Biochemist: What is the target?

Structural biologist: An aspartyl protease from Cyanobacteriota, possibly just one domain. The site is mostly strands, with adjoining loop and helix residues.

Biochemist: The target sequence is: MIHGYFGDEGQLFFEVELISADGLNMPVDTLLDTGFTGFMAINKQDLDALNWEFISEQRMRTAQGIKIFDIYLGKVILDNQEYEIPVYAGDQLTEILLGSRWLEFLPLVVNFQAGILTLG

The starting nanobody is: QVQLVESGGGLAKPGGSLRLSCVATGTISYIFLGGWYRQAPGKDRELVAEINEDGDTKYADSVKGRFTISRDDAKNAVYLQMSDLKSEDTAVYYCNIVLLGPPTPRPSLGKYWGQGTRVTVSS

In silico complex, binder last:
């Protein structure tokens, strides 16, 4: 299990590691966003150091309309476990998103009153 | 282990129809992306059609209106219905599946290719 932290507006943040195709680990903060139904989304600018394999270009409906995302085969370490997952890359993301697909097999515990935030 | 089982290829006449099937065997959570590629002799492999987890499809311009990709998640299968076949459609067709394996011990995304199935369209 990993421990997260709460943002000033009640956001749910978790630190994970991205693994480049060359094996470089890059710790990053992620925003848990249950409105995103995938595993992870990042800004395209973050791809330069990662050299991940391109899978496909896909259209997605978002709150701001239909957006085009490039999909990459990404590697992530979460709770000392390595995952190979589809990562959505877009132009307008200001945060790295952690999506609801993770919650299908990792329990999320959120208790603002007790200051508890865990995933896994 | 996940394996892809392709079927449905063979010989067709111009204007005919064939239906390609690709079934992913093994314990699978879901198919993220399914697709069909083809390779004619002396040419590069090209995308023919793909379908994502939401059911959105893409087609090569050369097959639009003639080919239809579909999926059956209960069977972990992806299909290519080919209609109005032309000699230019002669190629080896490859299924490409990007899927999520079972959650135990942990889910992992895997990319799999079929062995190829030959489609020959000749008068």
């Amino acid at each position: 299990m990993i421990h997260g932290y709460f943002g000033d507006e009640g956001q749910l943040f978790f630190e994970v590691e991205l693994i480049s195709a060359d094996g470089l680990n890059m710790p990053v903060d992620t925003l848990l966003d249950t409105g995103f139904t995938g595993f992870m989304a990042i800004n395209k600018q973050d791809l330069d150091a990662l050299n991940w394999e391109f899978i496909s270009e896909q259209r997605m409906r978002t709150a701001q309309g239909i957006k085009i995302f490039d999909i990459y085969l990404g590697k992530v370490i979460l709770d000392n476990q390595e995952y190979e997952i589809p990562v959505y890359a877009g132009d307008q993301l200001t945060e790295i998103l952690l999506g609801s697909r993770w919650l299908e097999f990792l329990p999320l515990v959120v208790n603002f009153q007790a200051g508890i935030l865990t995933l896994g | 282990q996940v394996q892809l089982v392709e079927s449905g290829g063979g010989l067709a006449k111009p204007g005919g129809s064939l239906r390609l099937s690709c079934v992913a065997t093994g314990t699978i959570s879901y198919i993220f992306l399914g697709g069909w590629y083809r390779q004619a002799p002396g040419k590069d492999r090209e995308l023919v059609a793909e379908i994502n987890e939401d059911g959105d499809t893409k087609y090569a311009d050369s097959v639009k209106g003639r080919f239809t990709i579909s999926r059956d998640d209960a069977k972990n299968a992806v299909y290519l219905q080919m209609s109005d076949l032309k000699s230019e459609d002669t190629a080896v067709y490859y299924c490409n599946i990007v899927l999520l394996g079972p959650p135990t011990p942990r889910p992992s995304l895997g990319k799999y290719w079929g062995q190829g199935t030959r489609v020959t369209v000749s008068s």

Structural biologist: Numbering runs sequentially along each chain, without an antibody scheme. All structures and binding effects here come from computation rather than measurement.

Biochemist: What does the first trial, E50D/G110K, do?

Structural biologist: It is predicted to improve binding and becomes the working design. In CDR2, the shorter D50 keeps the hydrogen bonds to target S56 and Q58. CDR3 position 110 makes no lasting contact before or after, so contacts leave the gain unexplained.

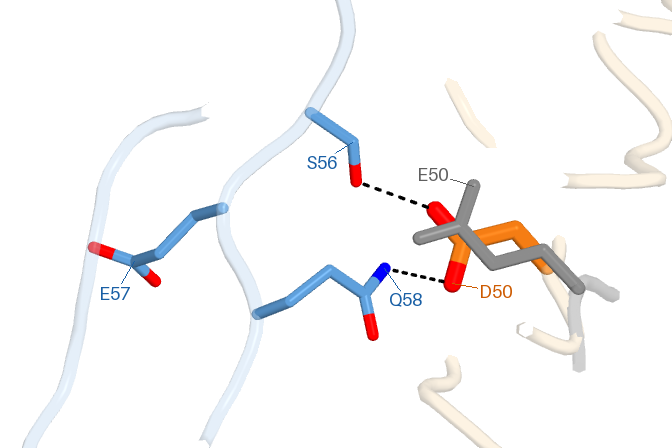
E50D beside target S56, E57 and Q58, with the old side chain gray, the new orange and target residues blue. Each close-up shows one of several predicted models, with close polar atoms joined by dashes; the description keeps to bonds found in a majority of the models.

Biochemist: What about F32S in CDR1?

Structural biologist: Predicted binding is sharply reduced, and no reliable pose emerges. F32 rests against target I71 and P86, a hydrophobic patch that small, polar serine probably cannot cover.

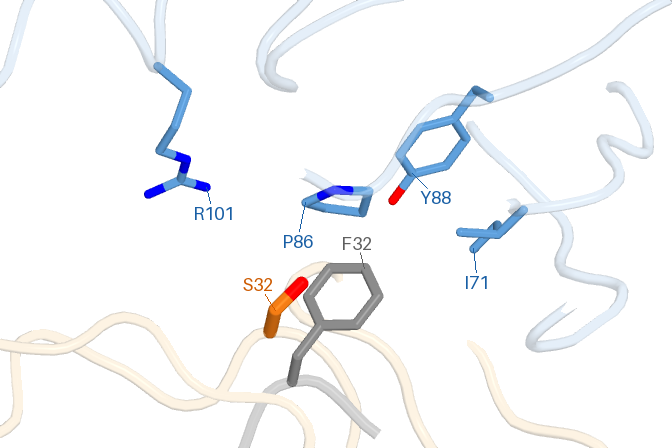
F32S with target I71, P86, Y88 and R101.

Biochemist: And its neighbor, L33W?

Structural biologist: That is predicted to be harmless. Leucine only grazes the target, whereas tryptophan packs against target I55 and S56. However, binder D50 loses its bond to target Q58, perhaps offsetting the packing. Leucine stays.

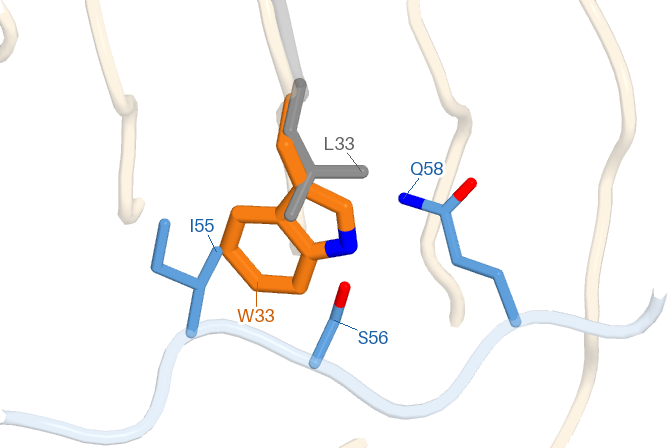
L33W with target I55, S56 and Q58.

Biochemist: How does L33Y/E53L/P107F fare?

Structural biologist: It is predicted to bind more weakly. Y33 packs much as tryptophan does, and the same D50 bond disappears. In CDR3, F107 keeps proline's contacts and adds a backbone hydrogen bond to target E84. In CDR2, binder E53 gives up its salt bridge to target R101, a plausible cost, though not isolated.

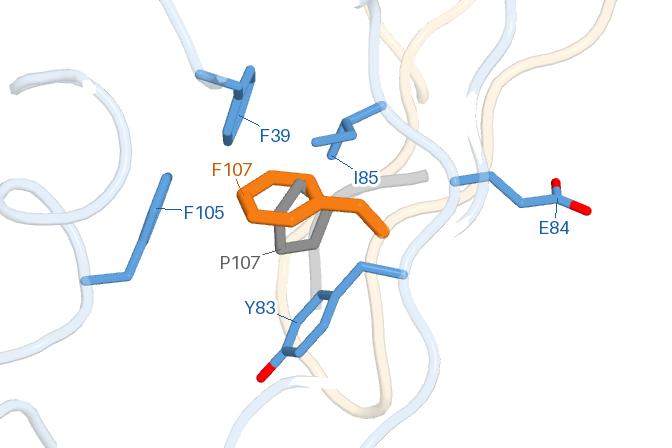
P107F with target F39, Y83, E84 and F105.

Biochemist: What happens with D56T/P107G/K111N?

Structural biologist: The model finds it less likely to bind, and its placement is uncertain. CDR2's D56 only brushes target R59, but P107 packs against target F39, Y83 and F105, and CDR3's K111 pairs with target E53. Losing that packing or that charge could be responsible.

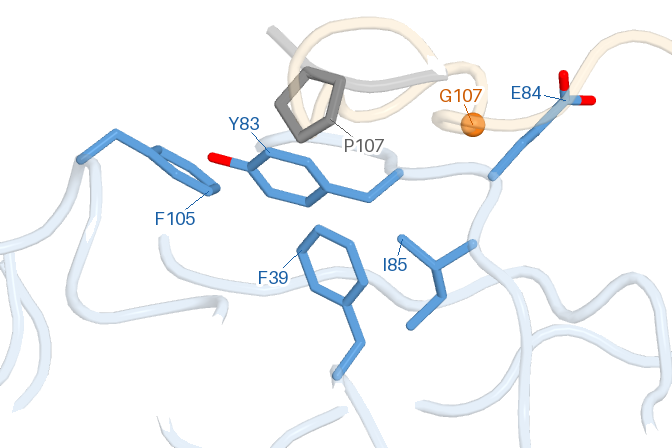
P107G, laid onto the earlier pose, with target F39, Y83 and F105.

Biochemist: And L33I/L100T?

Structural biologist: The pair is predicted to be very harmful, with no dependable pose. CDR3's L100 lies against target F39, which smaller, more polar threonine may cover poorly. L33 has little contact, but isoleucine's branching might disturb the nanobody itself.

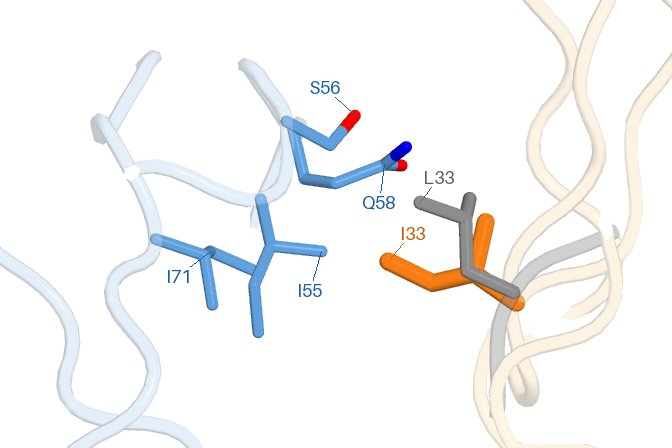
L33I with target I55, S56, Q58 and I71.

Biochemist: What of E53L/K111R?

Structural biologist: It is predicted to impair binding, and the pose is unresolved. Both original residues form salt bridges. Arginine preserves the charge facing target E53, while leucine cannot pair with target R101, making E53L the likelier cause.

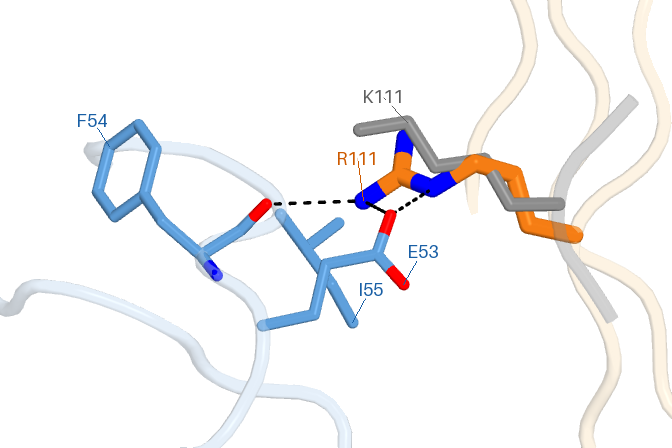
K111R with target E53, F54 and I55.

Biochemist: How about E53V/K58Q, both in CDR2?

Structural biologist: Predicted binding is reduced, without a trustworthy pose. Valine removes the acid facing target R101, and glutamine replaces a lysine that hydrogen-bonds to target S56 and the E57 backbone. Either could matter.

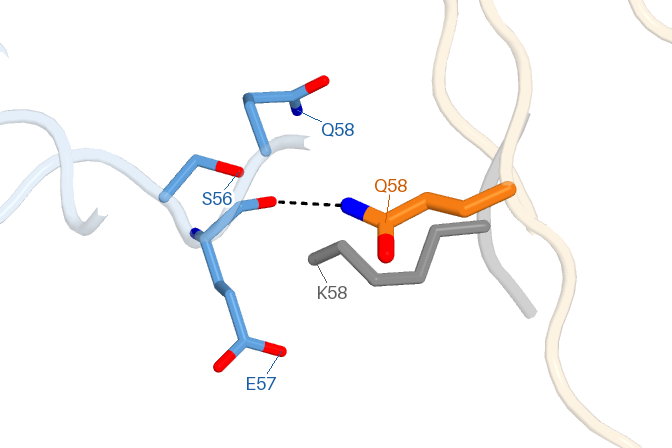
K58Q with target S56, E57 and Q58.

Biochemist: And D50E/E53N?

Structural biologist: This variant is predicted to bind more weakly and cannot be placed reliably. Glutamate at 50 makes the same bonds as aspartate in the starting design. Asparagine is polar but neutral, so I suspect target R101 needs an actual countercharge.

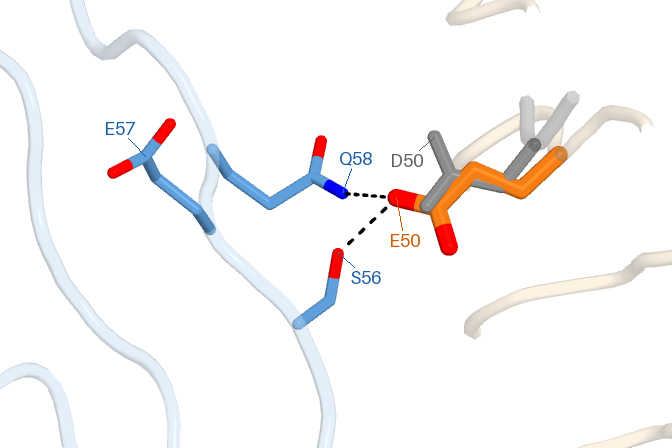
D50E with target S56, E57 and Q58.

Biochemist: What does L33Y/L109W do?

Structural biologist: It is predicted to be harmful. In CDR3, W109 keeps leucine's contacts with target E84, I85 and P86 but trades target L73 for F39, which binder L100 no longer touches. Y33 packs as before, and D50 again loses target Q58. Binder V98 and K111 gain contacts, but the larger rings may crowd the interface.

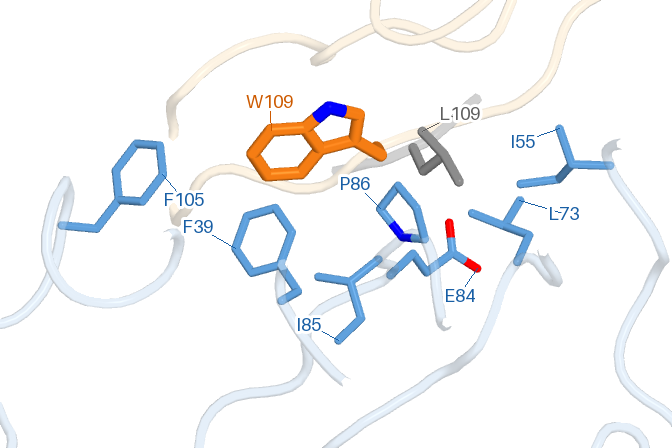
L109W with target F39, L73, I85 and P86.

Biochemist: And P107I alone?

Structural biologist: The swap is predicted to be helpful and joins the working design. Isoleucine keeps the packing against target F39, Y83 and F105. Unlike proline, it has a backbone NH, which probably explains the added backbone hydrogen bond to target E84.

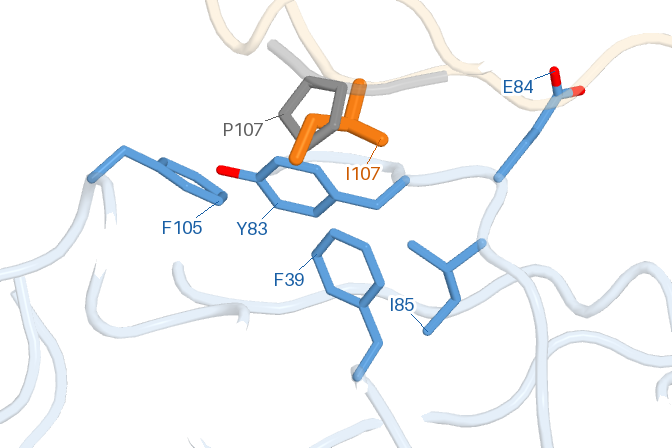
P107I with target F39, Y83, E84 and F105.

Biochemist: What about R106V/S108T, on either side in CDR3?

Structural biologist: Predicted binding is essentially unchanged, so neither is adopted here. V106 packs against target Q81 and Y83, which arginine only skims. Position 108 scarcely reaches target E84 either way.

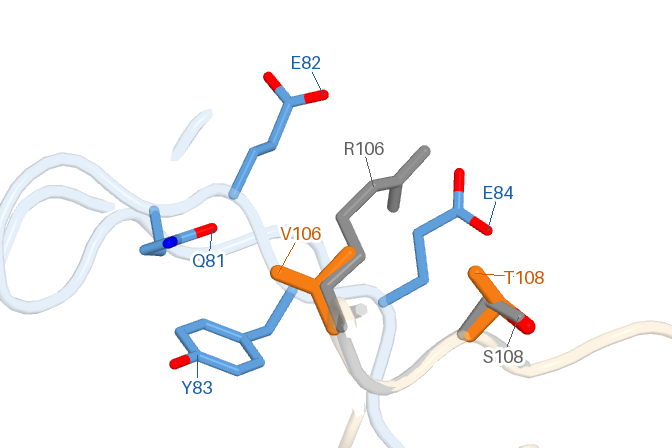
R106V/S108T with target Q81, E82, Y83 and E84.

Biochemist: How does E53T/I107L come out?

Structural biologist: It is far less likely to bind, by the model. Threonine loses the salt bridge to target R101. Leucine keeps the backbone bond and packing against target F39 and Y83, but misses F105. Both losses may contribute.

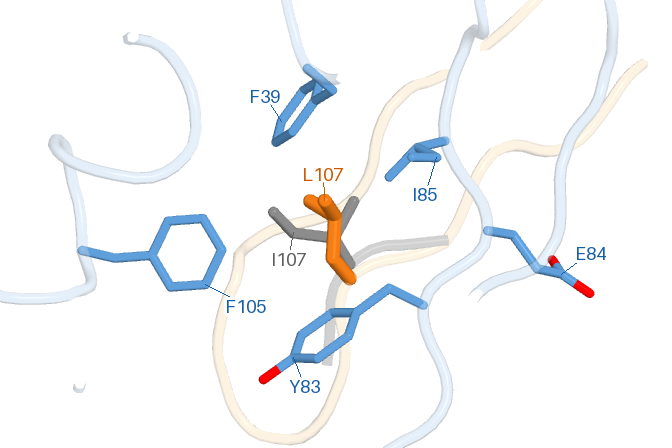
I107L with target F39, Y83, E84 and F105.

Biochemist: And R106V/S108T/K111R?

Structural biologist: Predicted binding is improved, and all three enter the working design. Since the first two are neutral together, K111R appears decisive here. Arginine retains lysine's salt bridge to target E53, adds hydrogen bonds to the target backbone at F54 and I55, and packs against I55. Its broad guanidinium group can serve several acceptors at once.

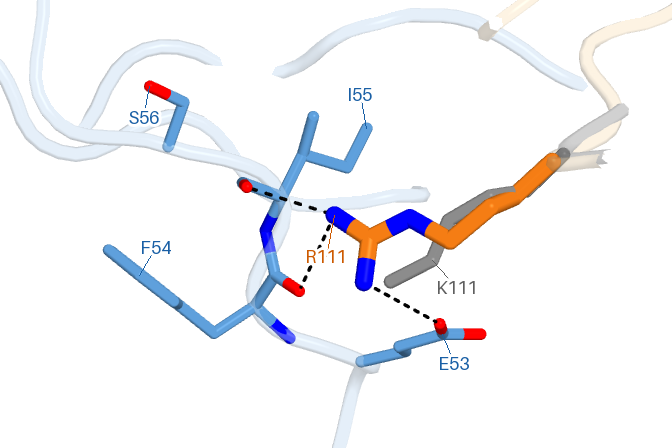
K111R with target E53, F54, I55 and S56.

Biochemist: What does D50E do alone?

Structural biologist: It is predicted to be harmless, and D50 stays. Either acid bonds to target S56 and Q58. Binder N52 gains packing against target Q58, while R111 loses its packing against target I55. This tolerance points to E53N as the trouble in the earlier pairing.

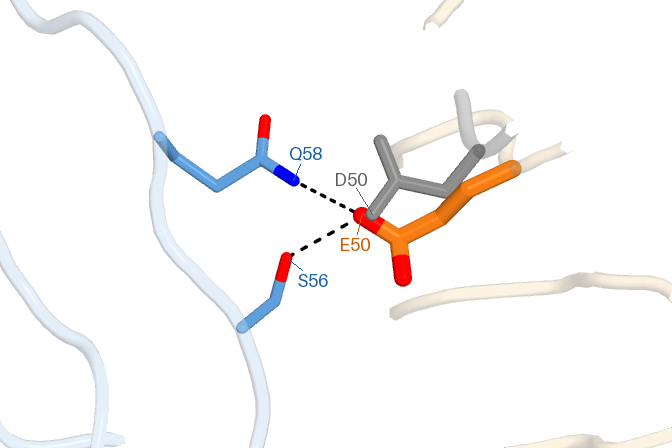
D50E with target S56 and Q58.

Biochemist: What about D56E/P102V?

Structural biologist: The pair is predicted to impair binding. Neither original residue holds a contact. E56 just reaches target R59, and CDR3's V102 packs against target F105, but binder P103 loses F105 and V106 loses target Q81 and Y83. Proline may help maintain the loop's shape.

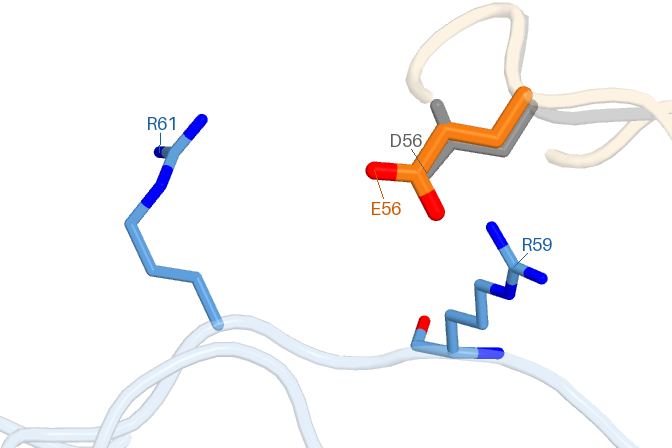
D56E with target R59 and R61.

Biochemist: And I28V/Y30H in CDR1?

Structural biologist: This is predicted to bind more tightly and becomes the working design. Contacts do not explain why. Position 28 stays clear of the target, histidine loses tyrosine's hydrogen bond to target R101, and binder K58 loses its bond to the target E57 backbone.

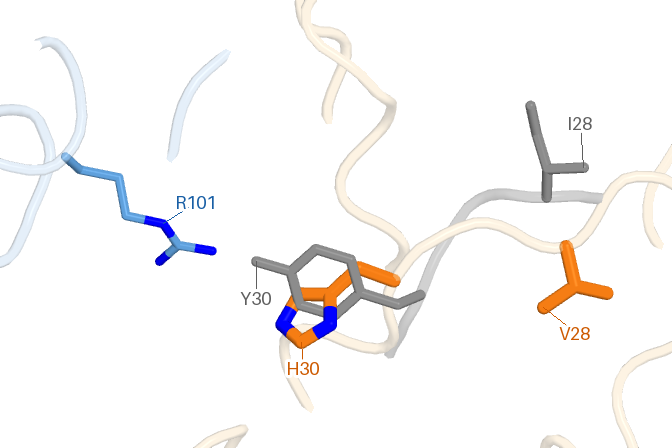
I28V/Y30H with target R101.

Biochemist: What happens with V106H/T108Y?

Structural biologist: Predicted binding is reduced. Histidine gives up valine's packing against target Q81 and Y83 and merely grazes E82, while tyrosine, like threonine, hardly meets target E84. Binder L109 gains contact with target I55. The lost packing may matter, though R106 manages without it, so the bulk at 108 is also suspect.

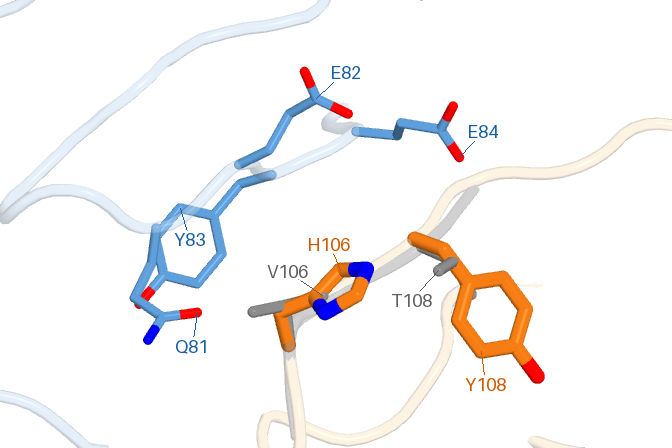
V106H/T108Y with target Q81, E82, Y83 and E84.

Biochemist: Which design is best overall?

Structural biologist: The one carrying I28V/Y30H/E50D/R106V/P107I/S108T/G110K/K111R. It is predicted to bind far more tightly than the start, with a confidently modelled interface.

Its sequence is: QVQLVESGGGLAKPGGSLRLSCVATGTVSHIFLGGWYRQAPGKDRELVADINEDGDTKYADSVKGRFTISRDDAKNAVYLQMSDLKSEDTAVYYCNIVLLGPPTPVITLKRYWGQGTRVTVSS

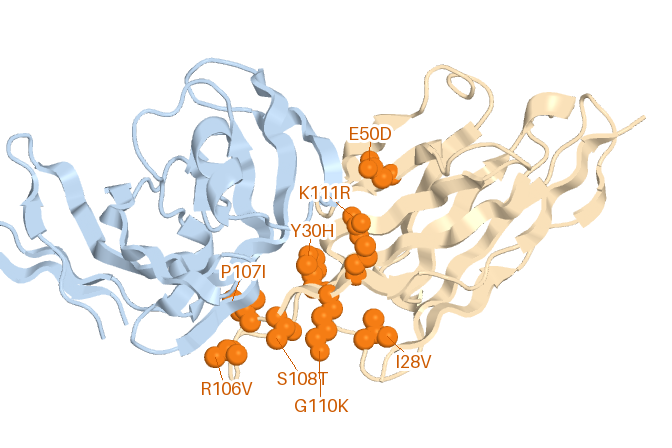
The final complex, with the target pale blue, the binder pale orange and side chains that differ from the start as orange spheres.

Biochemist: What does this target want from a binder?

Structural biologist: The predictions favor hydrophobic packing supported by two salt bridges. Binder F32 covers target I71 and P86, L100 meets target F39, and L109 sits against target L73, I85 and P86. Isoleucine at 107 reaches target F39, Y83 and F105, and both 107 and 109 bond backbone to backbone with target E84.

For polar contacts, they favor binder E53 opposite target R101, arginine at 111 opposite target E53, and either acid at 50 facing target S56 and Q58.

They argue against serine at 32 and against neutralizing binder E53: every variant that does so is predicted to bind more weakly, although each carries other swaps. With the same caveat, they discourage a smaller, polar residue at 100, tryptophan at 109 and replacing P102.